# Reading a Nanobody Interface with an ACT Domain-Containing Protein

The nanobody covered a mixed surface on its target, an ACT domain-containing protein from the Bacteroidota/Chlorobiota group. Two helices and an adjoining strand and loops presented nonpolar side chains bordered by charged ones.

Target: MAKTKRVTYFKTRVEDRPGALLALAQDLKSKELGLIALKGVSQGGHGEILVVAKNADKLREHWNAAGILAEEGTAFLISGTDKTGALVKSLEALKEAGVNIVAIEAVAAGEKFGTVVWVDPADIEKTAQALRVK

Starting nanobody: QVQLVESGGGLVQAGGSLRLSCAASGSISSIYSMGWYRQAPGKQRELVAVILSEDLIHYADSVEGRSTISSDNAKNTVYLQLSSLKPEDTAVYYCNALSFSDDSSLVFEKYWGQGTQVTVSS

The two are predicted to dock like this:
Amino acid sequence: MAKTKRVTYFKTRVEDRPGALLALAQDLKSKELGLIALKGVSQGGHGEILVVAKNADKLREHWNAAGILAEEGTAFLISGTDKTGALVKSLEALKEAGVNIVAIEAVAAGEKFGTVVWVDPADIEKTAQALRVK
Amino acid sequence: QVQLVESGGGLVQAGGSLRLSCAASGSISSIYSMGWYRQAPGKQRELVAVILSEDLIHYADSVEGRSTISSDNAKNTVYLQLSSLKPEDTAVYYCNALSFSDDSSLVFEKYWGQGTQVTVSS
């Protein structure tokens, strides 16, 4: 099995304009939050921004205090070397546990890959058990 | 310490526009974000808009498409342009600043202005 851990994700919505993702990345860097994943999607004049950071507590406090924390939840990071078999084994475990994947983003760079998996909140503990995560 | 002074409120007819201003002074280098909240009689104070930088802006759903927040860093001033105003927008509008004591701290301070009244007549 690839290495898997729980991660906390945070969502906000910002005005969709040139430089919004740069400004966000600069803010995350200046706060030393430890970026794991960043997703920006343009949607109806907004940028929907999703962040997974190493220092989740600090990100939560900053976005909550600023009033821009729209959603917080649990996702799963699956990582390892770039071997399709390792990812497939993790997906098979989720299928056998009856977990429906709400969203998945998988990226490979060189010999390494990383995947963030989102599931229904009701399935979080079942997913953690299937992936052997605390 | 940060001081915030709002201006630009007043009486306007439905469908009209207003521009609110908030000038910041004092220890402004520590400001993380500035924004606008509003409070109608008998209701909780609610977020209207937040600006973290000129390119990083969040709007509440209730004013989306009808408001624009911007900043003039040379004047340490944040603006809220309200348009297509409705009687439901009648409220006291408060400027807010959020400041952290240092970059590694989870401690923050919120600063508020005295508020400026916006009244929208039908």

All structures and outcomes here came from a computational model and remain untested predictions. Numbering is sequential along each chain and follows no antibody scheme. Each mutant was compared with the parent sequence, the best design up to that point.

## 1. L52F

Binder Leu52, in CDR2, rested against target Ile68. The mutant was predicted to bind far more weakly than the parent sequence. It could not be placed reliably on the target, perhaps because the rigid ring fitted poorly where leucine had sat.

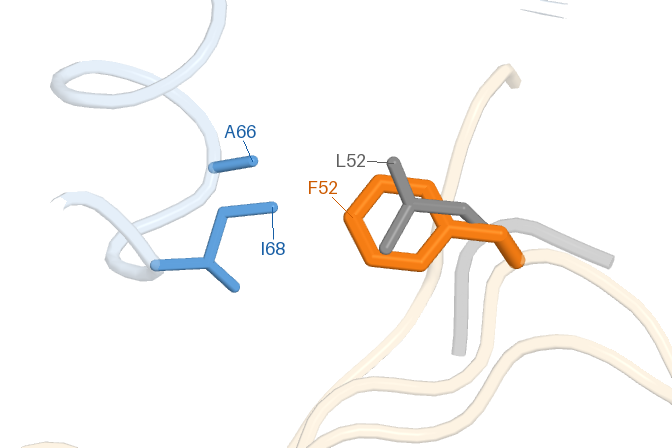
L52F beside target Ala66 and Ile68, with the old side chain gray, the new one orange and target residues blue. Each close-up shows one of several predicted models, with close polar atoms joined by dashes; a bond that most other predictions lack is treated as absent in the text.

## 2. H58Y

Binder His58, in CDR2, hydrogen-bonded to the backbone of target Arg13 and leaned on Ile68. With H58Y applied, binding was presumably reduced. No dependable binding mode emerged. Tyrosine may have lost the hydrogen bond while bringing a hydroxyl into nonpolar surroundings.

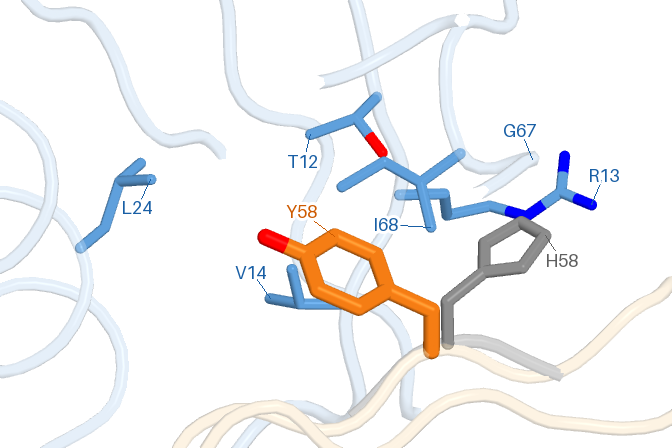
H58Y near target Arg13, Val14 and Ile68.

## 3. Y59T

Binder Tyr59, in CDR2, lay against target Glu15. Mutant and parent sequence came out about level in predicted binding. Threonine hydrogen-bonded to Glu15, plausibly compensating for the lost ring contact. The edit was not kept.

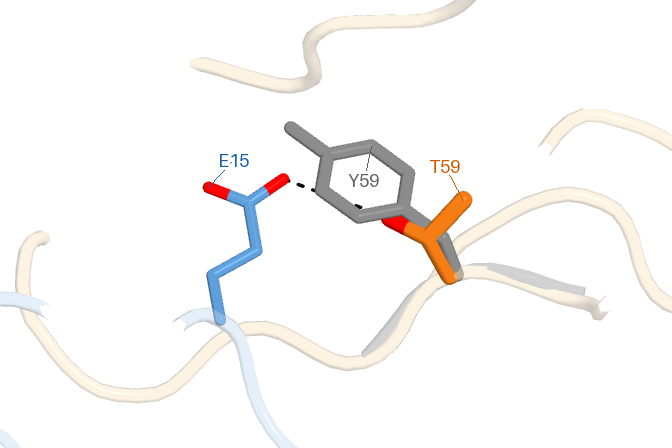
Y59T beside target Glu15.

## 4. D103E

Binder Asp103, in CDR3, only grazed target Lys58. The computed comparison put D103E far below the parent sequence, and its placement was uncertain. So faint a contact did not explain the cost of an edit that preserved the charge.

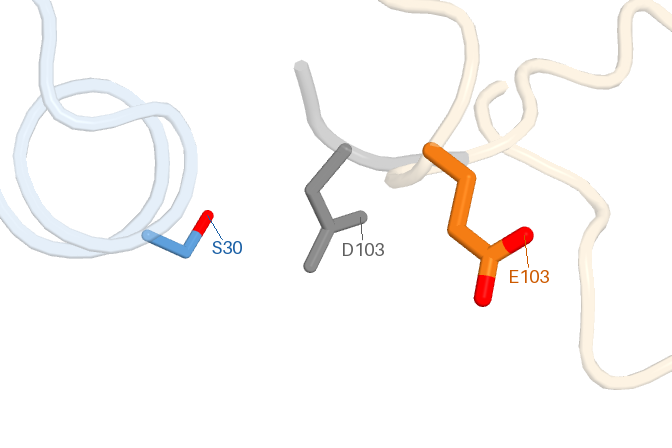
D103E, overlaid on the earlier design's pose, near target Ser30.

## 5. S53I

Binder Ser53, in CDR2, brushed target Ala23. The S53I mutant was expected to show much weaker binding than the parent sequence. The model found no trustworthy arrangement, suggesting little room for a larger, branched side chain beside this helix.

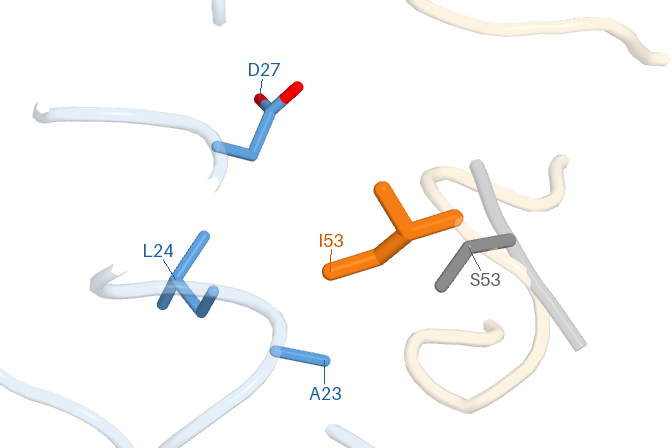
S53I near target Ala23, Leu24 and Asp27.

## 6. S104L

Binder Ser104, in CDR3, made marginal contact with target Lys58. With S104L applied, predicted binding fell sharply. The complex was poorly defined. A greasy side chain may have suited this charged edge badly, though the contacts offered little evidence.

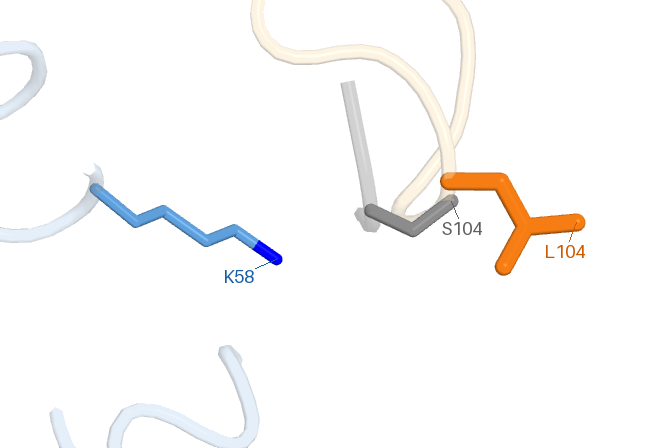
S104L beside target Lys58.

## 7. V50L

Binder Val50, in CDR2, sat against target Ile68. Set beside the parent sequence, V50L was modelled as far weaker. It had no reliable placement. Leucine is just as nonpolar but reaches farther, so crowding was a plausible cause.

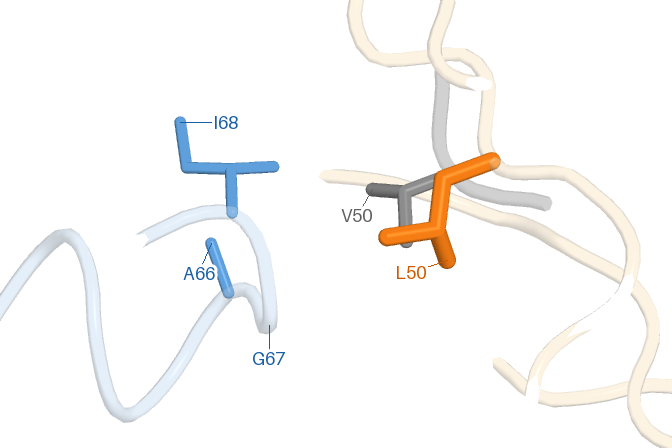
V50L near target Ala66, Gly67 and Ile68.

## 8. L98M

Binder Leu98, in CDR3, covered target Ala65 and Ala66. The prediction for L98M was much worse than for the parent sequence, with no convincing complex. Flexible methionine may have matched this shallow alanine patch less well than branched leucine.

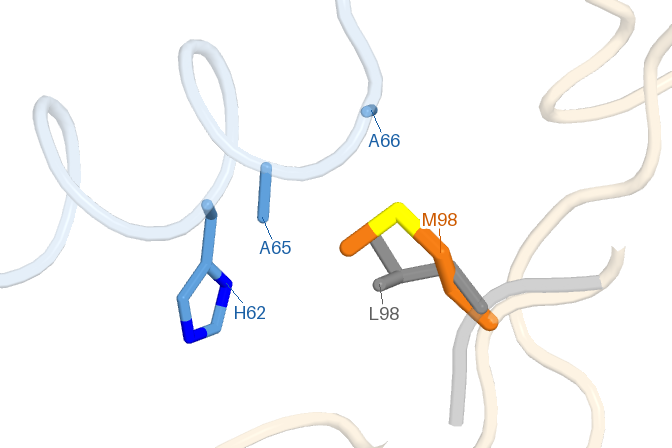
L98M, overlaid on the earlier design's pose, near target His62, Ala65 and Ala66.

## 9. L56W, I57S and D103Q

In CDR2, binder Leu56 nestled among target Val14, Ala23 and Leu24, while binder Ile57 touched target Glu15 and shared a backbone hydrogen bond with it. Binder Asp103 skimmed target Lys58.

This mutant was expected to bind far more weakly, and its position remained unresolved. Tryptophan may have overfilled the pocket, but no single edit could be blamed.

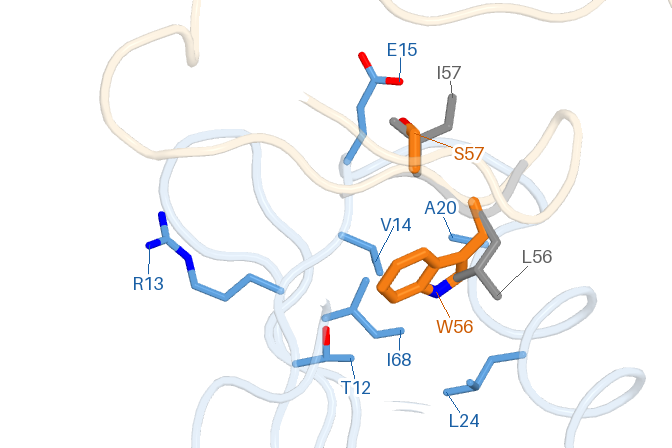
L56W and I57S, overlaid on the earlier design's pose, near target Val14, Glu15, Leu24 and Ile68.

## 10. I57F

Binder Ile57 met target Glu15 through both backbone bonding and close contact. With I57F applied, binding was presumably much reduced. No credible binding mode was found. A broad ring may have been awkward beside this charged loop.

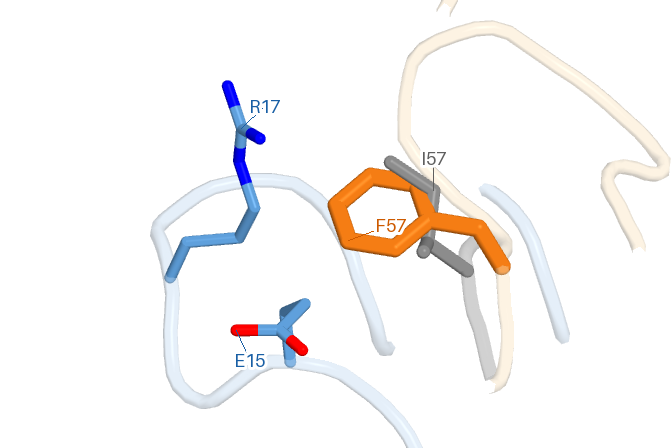
I57F beside target Glu15 and Arg17.

## 11. S53Q, F100H and K110I

Binder Ser53 lightly touched target Ala23. In CDR3, binder Phe100 lay on target His62, and binder Lys110 on target Ala65. Against the parent sequence, the mutant was predicted to be far weaker and could not be positioned with confidence. Enlarging Ser53 again was one suspect, but either CDR3 edit could have contributed.

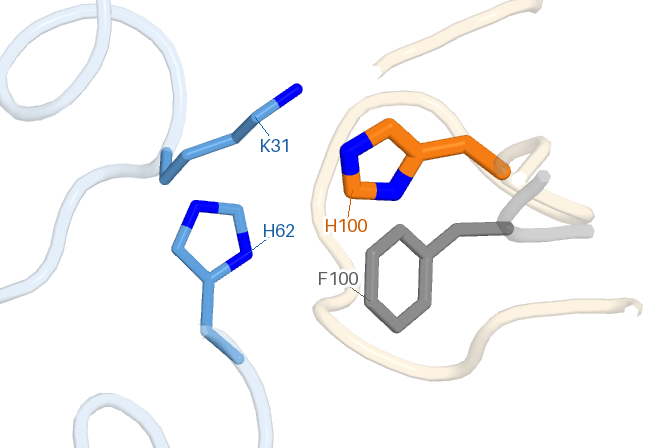
F100H near target Lys31 and His62.

## 12. I57K, H58F and V107R

Binder Ile57 adjoined target Glu15, and binder His58 contacted target Arg13 and Ile68. Binder Val107, in CDR3, had no consistent partner. The computed comparison favored the mutant, which became the parent sequence.

Lys57 kept both interactions with Glu15, although its positive charge lay near target Arg17. Phe58 gave up histidine's hydrogen bond and settled against target Thr12, Val14 and Ile68, while Arg107 made no lasting contact. Binder Leu52 lost touch with Ile68, and binder Asp55 with target Gly19.

A ring without tyrosine's hydroxyl may have suited this largely nonpolar patch, but the three edits were never separated.

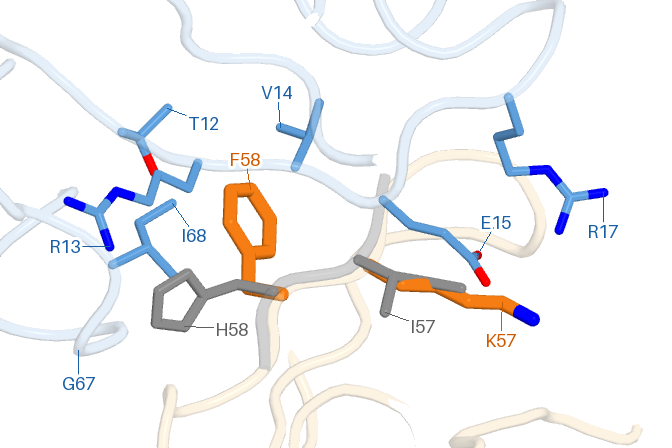
H58F and I57K near target Thr12, Val14, Glu15, Arg17 and Ile68.

## 13. S33W, S53Y and D55Q

Binder Ser33, in CDR1, and Ser53 grazed target Ala66 and Ala23, respectively. Binder Asp55, in CDR2, formed a salt bridge with target Arg17. The mutant was expected to show far weaker binding, and no dependable complex emerged. Added bulk, lost charge or both could have been responsible.

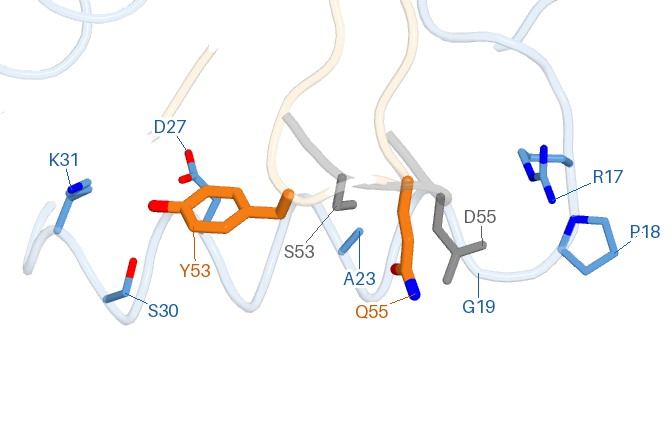
D55Q and S53Y, overlaid on the earlier design's pose, near target Arg17, Ala23 and Asp27.

## 14. L106T

Binder Leu106, in CDR3, leaned on target Lys58. With L106T applied, binding was presumably enhanced, and the edit was carried forward. Threonine scarcely reached Lys58, so added contact did not explain the gain. A small polar residue may simply have suited this charged rim.

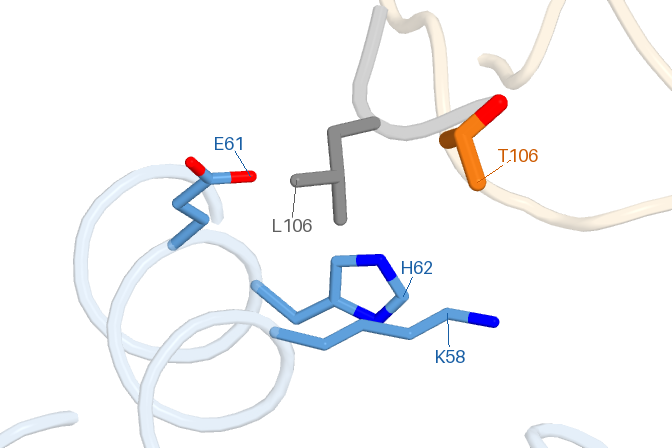
L106T near target Lys58, Glu61 and His62.

## 15. L56F

Binder Leu56 occupied the pocket lined by target Val14, Ala23 and Leu24. Compared with the parent sequence, L56F was predicted to bind more tightly, and it was retained.

Phenylalanine kept those partners and added target Asp27 and Ile68. Binder Tyr32 gained contacts with target His62 and Ala66, as did binder Leu47 with target Gly67. Binder Lys57 lost its backbone bond to target Glu15 but no longer lay close to Arg17, and binder Phe58 left target Thr12. The ring probably filled the pocket better, slightly reseating the nanobody.

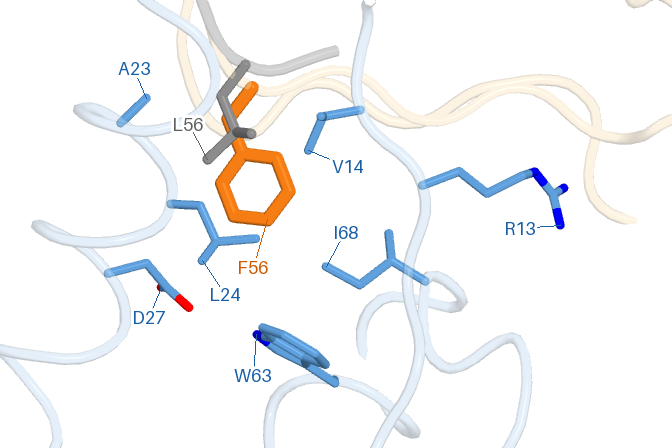
L56F among target Val14, Ala23, Leu24, Asp27 and Ile68.

## 16. L52F

In the updated parent sequence, binder Leu52 again touched target Ile68. The prediction for L52F was worse, and the edit was discarded.

Phe52 reached target Ala66 as well as Ile68. However, binder Tyr32 lost its contacts with target His62 and Ala66, and binder Phe56 lost target Ala23. The ring apparently gained its contact at its neighbors' expense, consistent with the first mutant.

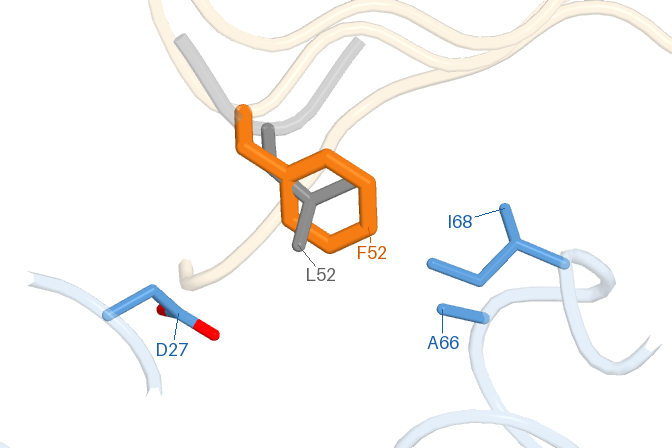
L52F near target Asp27, Ala66 and Ile68.

## 17. K110R

Binder Lys110 lay against target Ala65 and hydrogen-bonded to its backbone. The mutant was expected to bind on par with the parent sequence. Arginine kept the hydrogen bond without the close packing, suggesting that either donor could serve. Lysine stayed.

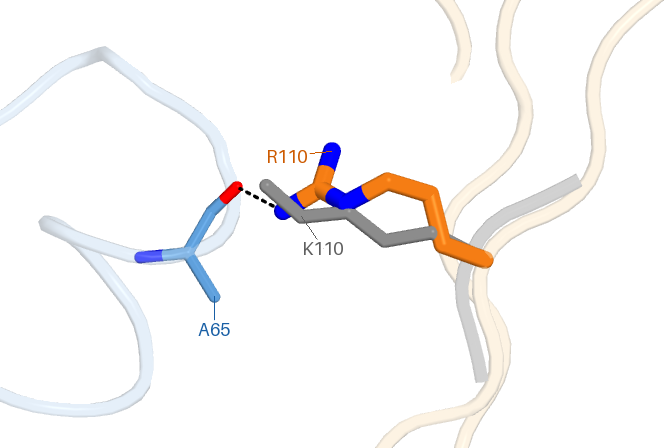
K110R beside target Ala65.

## What the target wanted

The best design carried L56F, I57K, H58F, L106T and V107R. It was predicted to bind far better than the starting nanobody, with moderate confidence in the modelled interface.

Final nanobody: QVQLVESGGGLVQAGGSLRLSCAASGSISSIYSMGWYRQAPGKQRELVAVILSEDFKFYADSVEGRSTISSDNAKNTVYLQLSSLKPEDTAVYYCNALSFSDDSSTRFEKYWGQGTQVTVSS

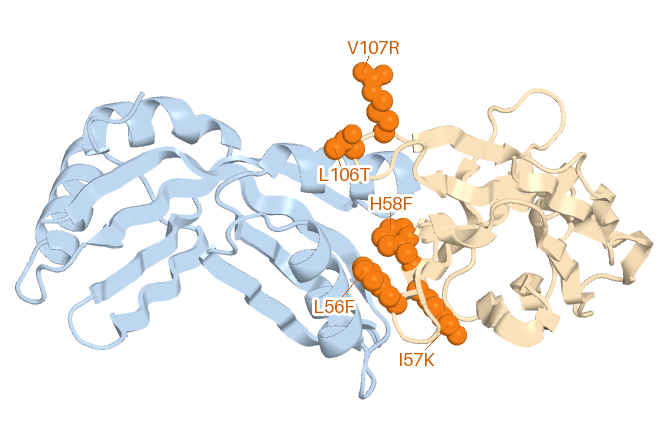
The final complex, with the target pale blue, the binder pale orange and side chains differing from the start as orange spheres.

The predictions favored a closely fitted nonpolar center around target Ile68. Binder Val50 and Leu52 supplied compact side chains there, and Phe56 filled the neighboring Val14, Ala23 and Leu24 pocket. Binder Phe58 met target Arg13, Ile68 and Ala70, although its own benefit was never isolated.

Along the target helix bearing His62, Ala65 and Ala66, the favored design used branched Leu98 and aromatic Tyr32, Phe100 and Phe108. Polar groups secured the edges: binder Tyr32 hydrogen-bonded to target Asp27 and Lys31, binder Asp61 formed a salt bridge with target Arg13, and binder Lys110 bonded to the backbone of target Ala65. Small, polar threonine was preferred to leucine at binder position 106, while positions 59 and 110 each tolerated an alternative.

The predictions argued against enlarging binder positions 50, 52 and 53, and against Phe57, Tyr58 and Met98. They also favored keeping Asp103 and Ser104, a reminder that residues with little target contact were not necessarily free to change.